The target is a rhodanese domain-containing protein from Bacillota.

Target sequence: MNTISIYELKKISSPIIIDIRDNYSYSISHVKNAINIPYYNLLNNYSHYLNKNKRYYLYCEEGKQSLEISKRLNAFGYDTLSITGGFISFK

Starting nanobody, numbered sequentially along the chain: QVQLVESGGGVVQPGRSLRLSCAASGSLSSFDAIGWYRQAPGKQRELVASILTRSGSTNYADSVKGRFTISRDNSKNTMYLQMNSLKPEDTAVYYCYAEIVVGPDDPVPITRTYWGQGTQVTVSS

A model of the two together, with the target as the first chain:
Amino acid sequence: MNTISIYELKKISSPIIIDIRDNYSYSISHVKNAINIPYYNLLNNYSHYLNKNKRYYLYCEEGKQSLEISKRLNAFGYDTLSITGGFISFK
Amino acid sequence: QVQLVESGGGVVQPGRSLRLSCAASGSLSSFDAIGWYRQAPGKQRELVASILTRSGSTNYADSVKGRFTISRDNSKNTMYLQMNSLKPEDTAVYYCYAEIVVGPDDPVPITRTYWGQGTQVTVSS
């Protein structure tokens, strides 16, 4: 499974949330406590940012890019879920 | 919605002072945090100084501690940045900002930040 809804996410205690949008979008508005790791930084350097023993919840603006990268990361043995609908769905 | 307008930027010699002002169209006390960021050419925007509005706690970047002072006047909905002992490294566009937590009782709330348009500060001989 590569996705999670916001409804399901709200049930998780202290989720580690990653905002993969660019720095500018993050600076305007983001999920509280989300960590900003822009898409290309995460794609090129994921072993620097992520621990295989932890679960990460990723979002982009609309959910497409975060789903793509989540599938790639999980193929490398990471534990990631894409937040359905992206940041738009939190609004 | 909320508008922030900076003023007070300019060109000054090293060692001199400037005072930046940021006027808000609404009440500063309605935000959770207010303050100043700056962006030098080729660099990412960095925090300079902030105030947590409920506690009044201030925070400063290490590079400006002891030289810059942030303050506010809630009756004028204006915040200030007093910049003393200016160095060439302080050259940047300075942005005021105001931040609010939207849906604070929500398990996964969001933050929203309002930015001014920026005011240029240039420190050069």

All structures and binding effects described here are computed predictions, not measurements.

## Step 1: positions 106 and 111

What does D106→S / T111→K do to the binder's CDR3 loop?

The pair is predicted to destabilize the complex. Originally, D106 forms a salt bridge with target K10, while T111 hydrogen-bonds to target S29 and H30 and lies against K32. The variant cannot be placed reliably. Losing the bridge and putting a positive charge beside K32 could both hurt, and the starting design remains the running best.

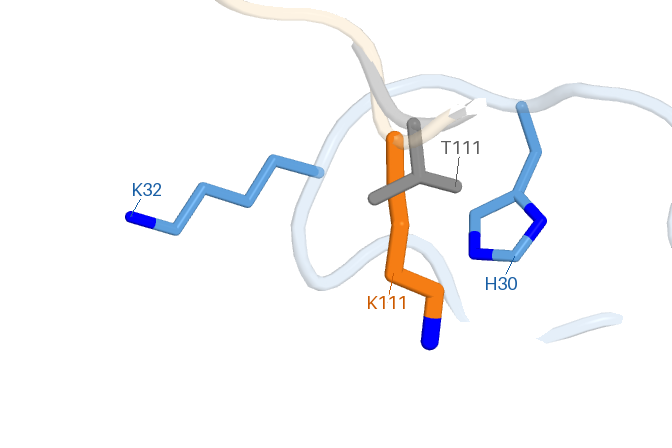
T111→K near target H30 and K32, with the old side chain gray, the new one orange and target residues blue. These views use one predicted model apiece and draw its polar contacts as dashes; the text goes by what most predictions agree on, which may be fewer bonds.

## Step 2: positions 101 and 111

How does V101→W / T111→V fare?

It is computed to be strongly favorable and becomes the running best. W101 touches target K32, as valine did. V111 keeps the backbone bonds to target S29 and H30 but replaces a hydrogen bond to H30 with packing, and binder D106 now also packs against target K10. A nonpolar side chain may suit the histidine ring and lysine's hydrocarbon stem, though neither substitution is tested alone.

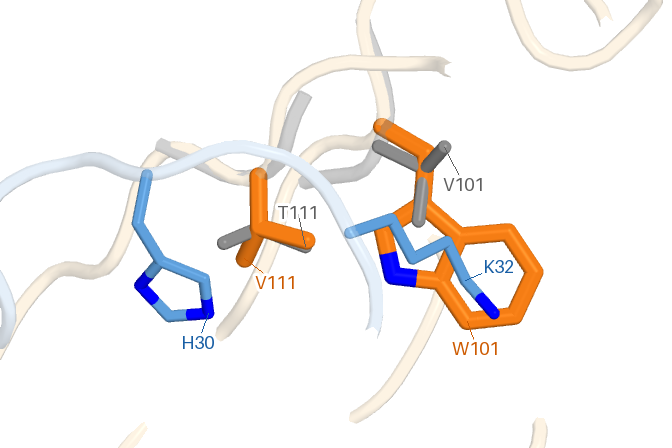
T111→V / V101→W beside target H30 and K32.

## Step 3: positions 110 and 111

What comes of enlarging two neighbors with I110→Y / V111→I?

The complex is predicted to be greatly destabilized, so neither is kept. In the running best, I110 rests on target F87, F90 and K91, and V111 on H30 and K32. The variant has no dependable binding geometry. Tyrosine's rigid ring may fit poorly against the phenylalanines, but that is an inference.

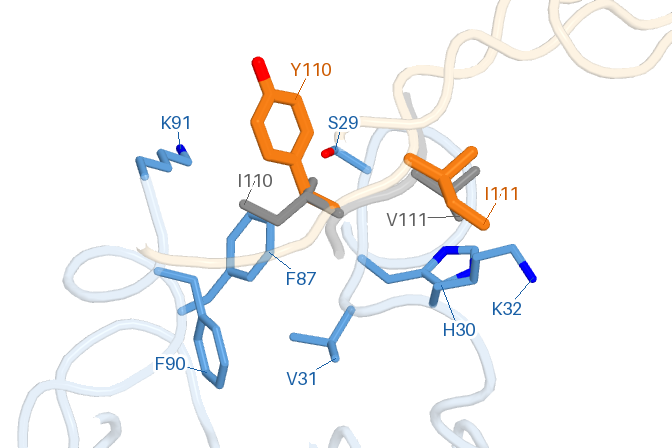
V111→I / I110→Y laid onto the earlier design's pose, near target S29 to K32, F87, F90 and K91.

## Step 4: position 108

What does one extra carbon, V108→L, change?

The substitution is predicted to stabilize the complex and is carried forward. Valine reaches only target K10 and F90, whereas leucine also reaches L9, I17 and V31. These residues form a largely hydrophobic pocket between helices and strands, which the longer side chain probably fills more completely.

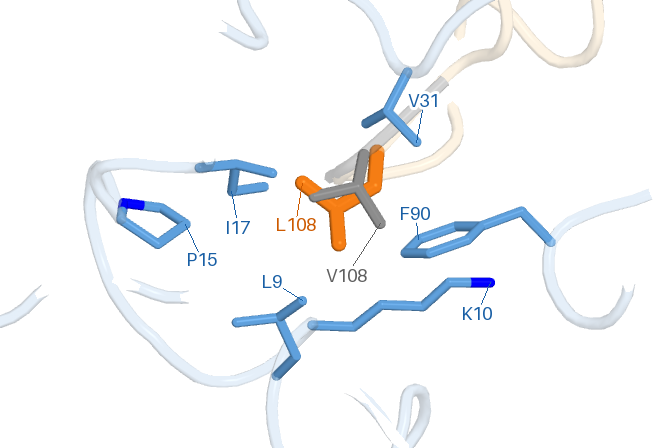
V108→L among target L9, K10, P15, I17, V31 and F90.

## Step 5: positions 108 and 113

And L108→N / T113→V?

This combination is computed to be unfavorable and is dropped. Asparagine only grazes the target pocket that leucine fills, while V113 retains threonine's backbone bond with target I28. The contacts suggest position 108 as the likelier cause, since a polar amide is poorly matched to hydrocarbon surroundings.

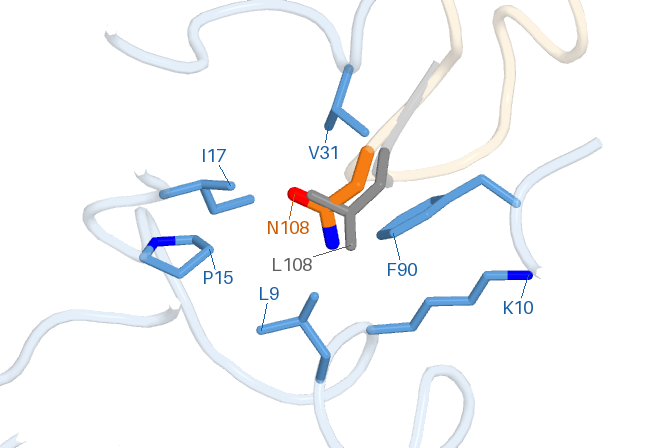
L108→N among target L9, K10, P15, I17, V31 and F90.

## Step 6: positions 109 and 110

What happens when two side chains shrink, in P109→G / I110→V?

The prediction is a destabilized complex, leaving the running best unchanged. G109 keeps the backbone bond with target K32 but loses proline's packing there, and V110 touches target F87 but not F90. Binder W101, P107 and L108 also lose contact with target K32, K10 and I17, respectively. Less bulk and a more flexible backbone may loosen the whole loop.

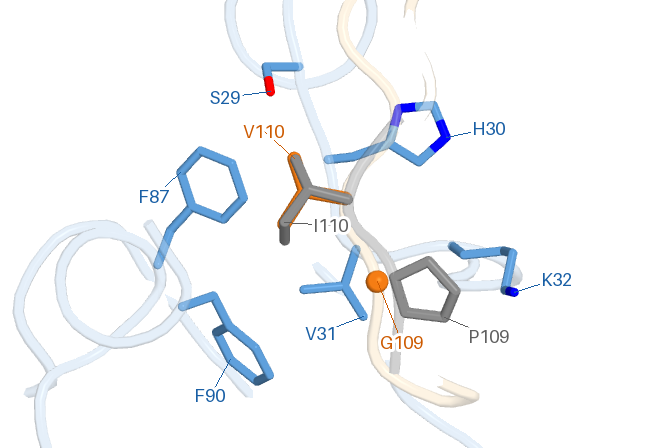
I110→V / P109→G near target S29 to K32, F87 and F90.

## Step 7: positions 110 and 111

How does I110→F / V111→I compare?

It is computed to be highly unfavorable and is discarded. I110's contacts with target F87 and F90, and V111's with S29, H30 and K32, give way to an uncertain placement. The result resembles step 3, so tyrosine's hydroxyl is unlikely to be the whole problem there. Both variants contain I111, however, so the ring cannot be singled out.

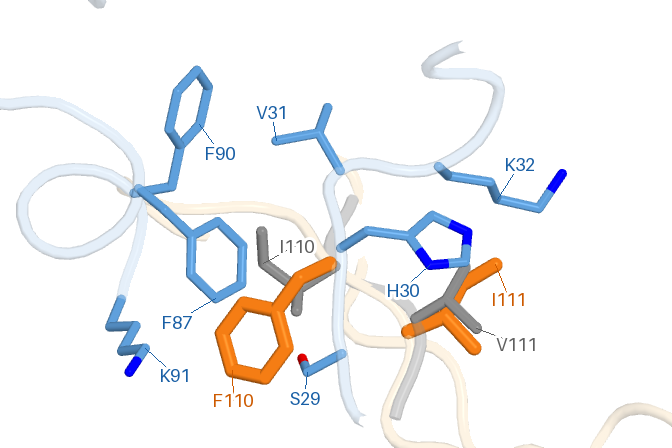
V111→I / I110→F laid onto the earlier design's pose, near target S29 to K32, F87, F90 and K91.

## Step 8: positions 101 and 108

What is the effect of W101→A / L108→P?

The two are predicted to destabilize the complex severely and are not adopted. A101 loses the contact with target K32. P108 touches only F90 of the target pocket, and binder P107 shifts from target K10 to I6. Proline probably lacks leucine's reach and may reshape the loop, although alanine could contribute too.

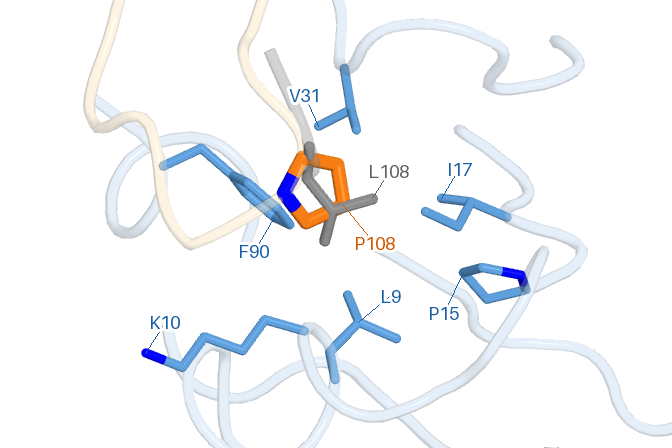
L108→P among target L9, K10, P15, I17, V31 and F90.

## Step 9: position 52

Does L52→I, in CDR2, make a difference?

It is computed to be roughly neutral, and the running best keeps leucine. Neither residue makes lasting contact with the target, which fits the lack of effect.

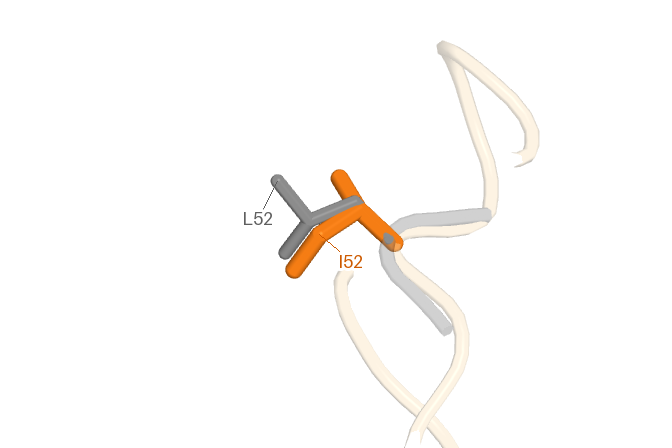
L52→I, with no target residue close enough to be drawn.

## Step 10: positions 101 and 110

Where does W101→Q / I110→W lead?

To a design computed to be far less favorable, which is set aside. Q101 hydrogen-bonds to target K32, and W110 adds S29 and K91 to its contacts with target F87 and F90. Yet binder L108 loses target I17 and V31, V111 loses its backbone bond to S29, and P107 gains I6 and Y7. The bulky indole may gain its contacts by displacing its neighbors.

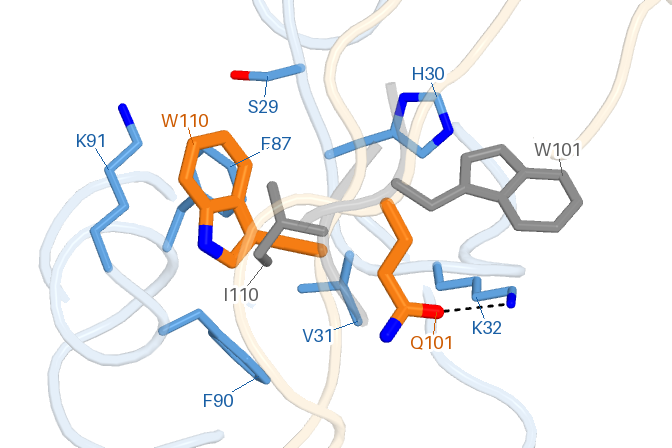
I110→W / W101→Q near target S29 to K32, F87, F90 and K91.

## Step 11: positions 101 and 111

What about W101→V / V111→I?

The pair is predicted to stabilize the complex, giving a new running best. V101 has no persistent target contact, so tryptophan's packing on target K32 appears dispensable. I111 keeps valine's backbone bonds to target S29 and H30 and its packing on H30 and K32. These contacts do not explain the gain, though isoleucine may cover that surface better. Its tolerance here also points to the aromatic at 110 as the likelier problem in steps 3 and 7.

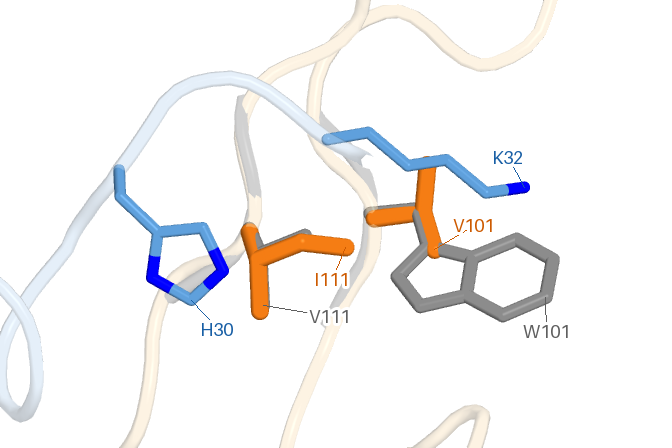
V111→I / W101→V beside target H30 and K32.

## Step 12: position 108

How does the binder respond to L108→T?

This single substitution is computed to be strongly unfavorable, so leucine stays. Threonine retains target L9 and F90 but loses K10, I17 and V31. Being shorter and polar, it probably underfills the pocket while bringing a hydroxyl into nonpolar surroundings.

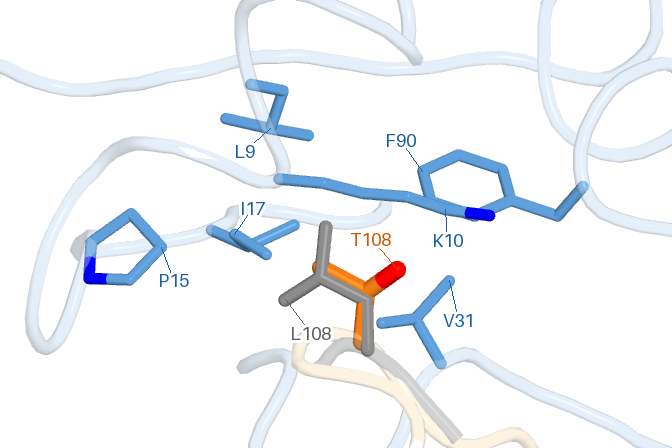
L108→T among target L9, K10, P15, I17, V31 and F90.

## Step 13: positions 106 and 111

What follows from D106→Y / I111→E?

A large destabilization is predicted, and the running best stands. Y106 gives up the salt bridge with target K10 and lies against K91. E111 gains a hydrogen bond to target H30 but loses the backbone bond to S29 and forms no salt bridge with K32. Binder P107 moves from target K10 to I6 and Y7, V101 touches K32, and L108 loses I17 and F90. The loop appears to slip, and either substitution could be responsible.

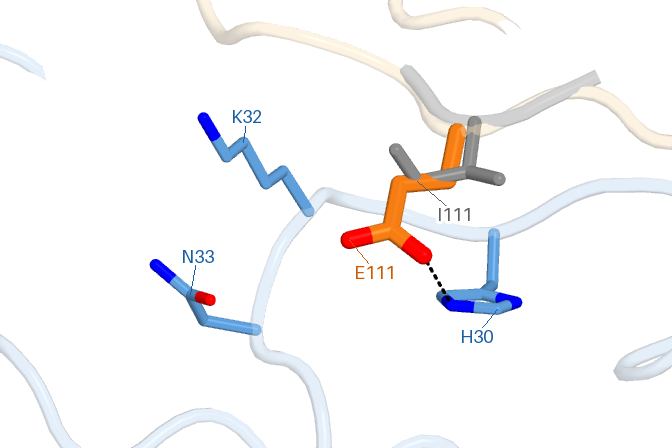
I111→E beside target H30, K32 and N33.

## Step 14: positions 108 and 110

How does L108→S / I110→F turn out?

It is computed to be very unfavorable and is not retained. L108 fills the target pocket and I110 covers target H30, V31, F87 and F90, but the variant has no convincing bound arrangement. A small polar residue at 108 and a ring at 110 both echo earlier losses.

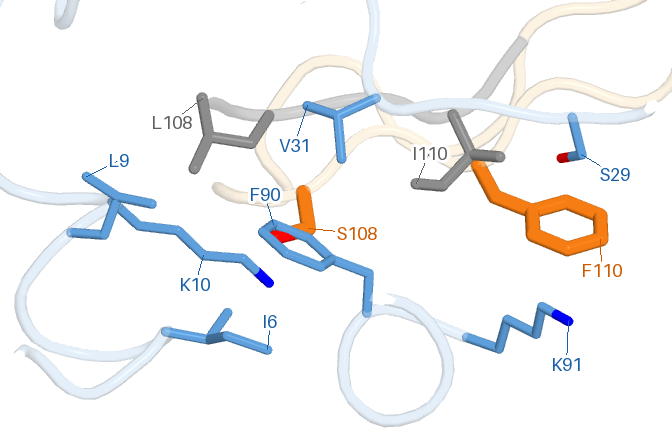
L108→S / I110→F laid onto the earlier design's pose, near target I6, L9, K10, S29, V31, F90 and K91.

## Step 15: positions 109 and 113

What does P109→W / T113→Q bring?

It is predicted to destabilize the complex sharply and goes no further. P109 and T113 make backbone bonds with target K32 and I28, respectively, whereas the variant's position is unresolved. Losing proline's rigidity or adding bulk might disrupt this pairing.

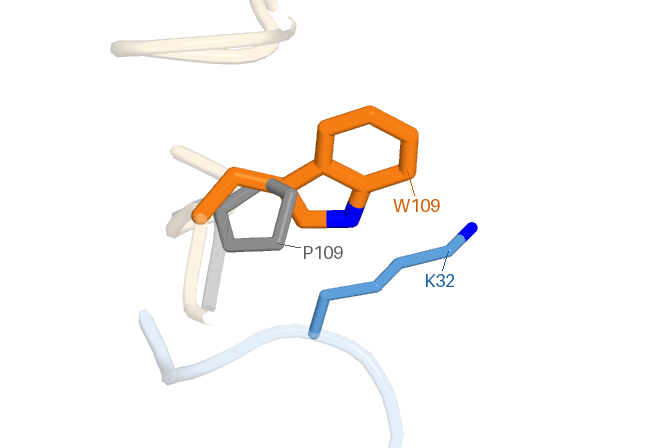
P109→W beside target K32.

## Step 16: positions 109 and 110

What is the result of P109→D / I110→M?

The combination is computed to be highly unfavorable, and the running best is unchanged. D109 keeps the backbone bond and packing with target K32 without forming a salt bridge. M110 retains target F87 and F90 but trades H30 and V31 for K91. Binder D106 loses its bridge to target K10, and L108 loses I17. Two more flexible residues may hold the loop less precisely.

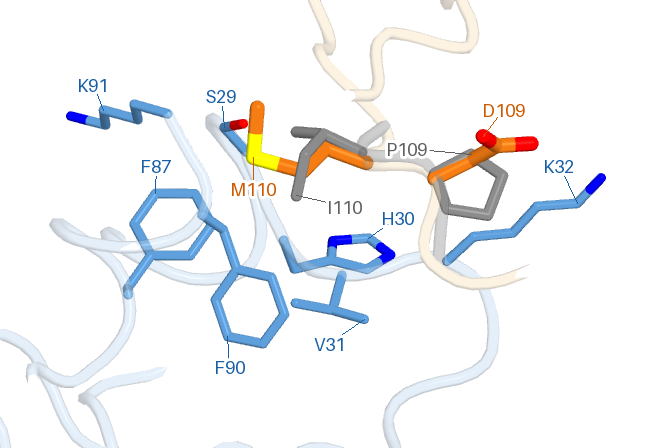
I110→M / P109→D near target S29 to K32, F87, F90 and K91.

## What the predictions favor

The best design overall comes from step 11. It differs from the start by V108→L / T111→I and is predicted to form a far more stable complex, with a confidently modelled interface.

Final sequence: QVQLVESGGGVVQPGRSLRLSCAASGSLSSFDAIGWYRQAPGKQRELVASILTRSGSTNYADSVKGRFTISRDNSKNTMYLQMNSLKPEDTAVYYCYAEIVVGPDDPLPIIRTYWGQGTQVTVSS

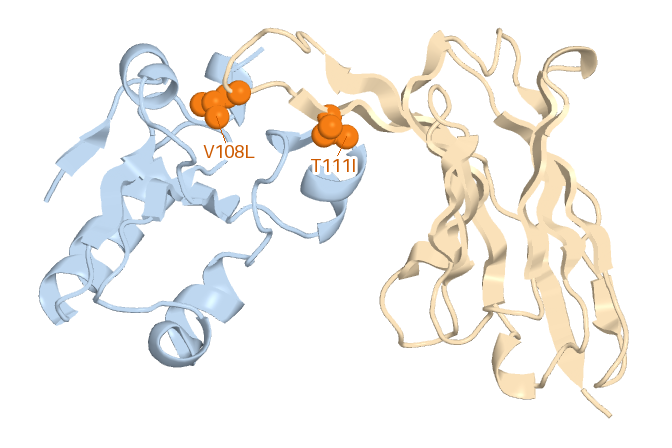
The whole final complex, with the target pale blue, the binder pale orange and the side chains that differ from the start as orange spheres.

The predictions favor a CDR3 that pairs its backbone with the target's strand region, through binder P109 to K32, I111 to S29 and H30, and T113 to I28. Nonpolar side chains complete the fit: leucine at 108 in the pocket of target L9, K10, I17, V31 and F90, isoleucine at 110 against F87 and F90, and isoleucine at 111 over H30 and K32. The evidence is clearest at 108, where substitutions are tested alone.

Around this core, binder D106 and P107 engage target K10, while framework W115 and Q44 hydrogen-bond to target S27 and N23. Binder positions 52 and 101 make no steady contact in the best design.

The predictions argue against shorter or polar residues at 108. On the evidence of paired substitutions only, they also discourage aromatics, valine or methionine at 110, charges at 111, and replacing D106 or P109.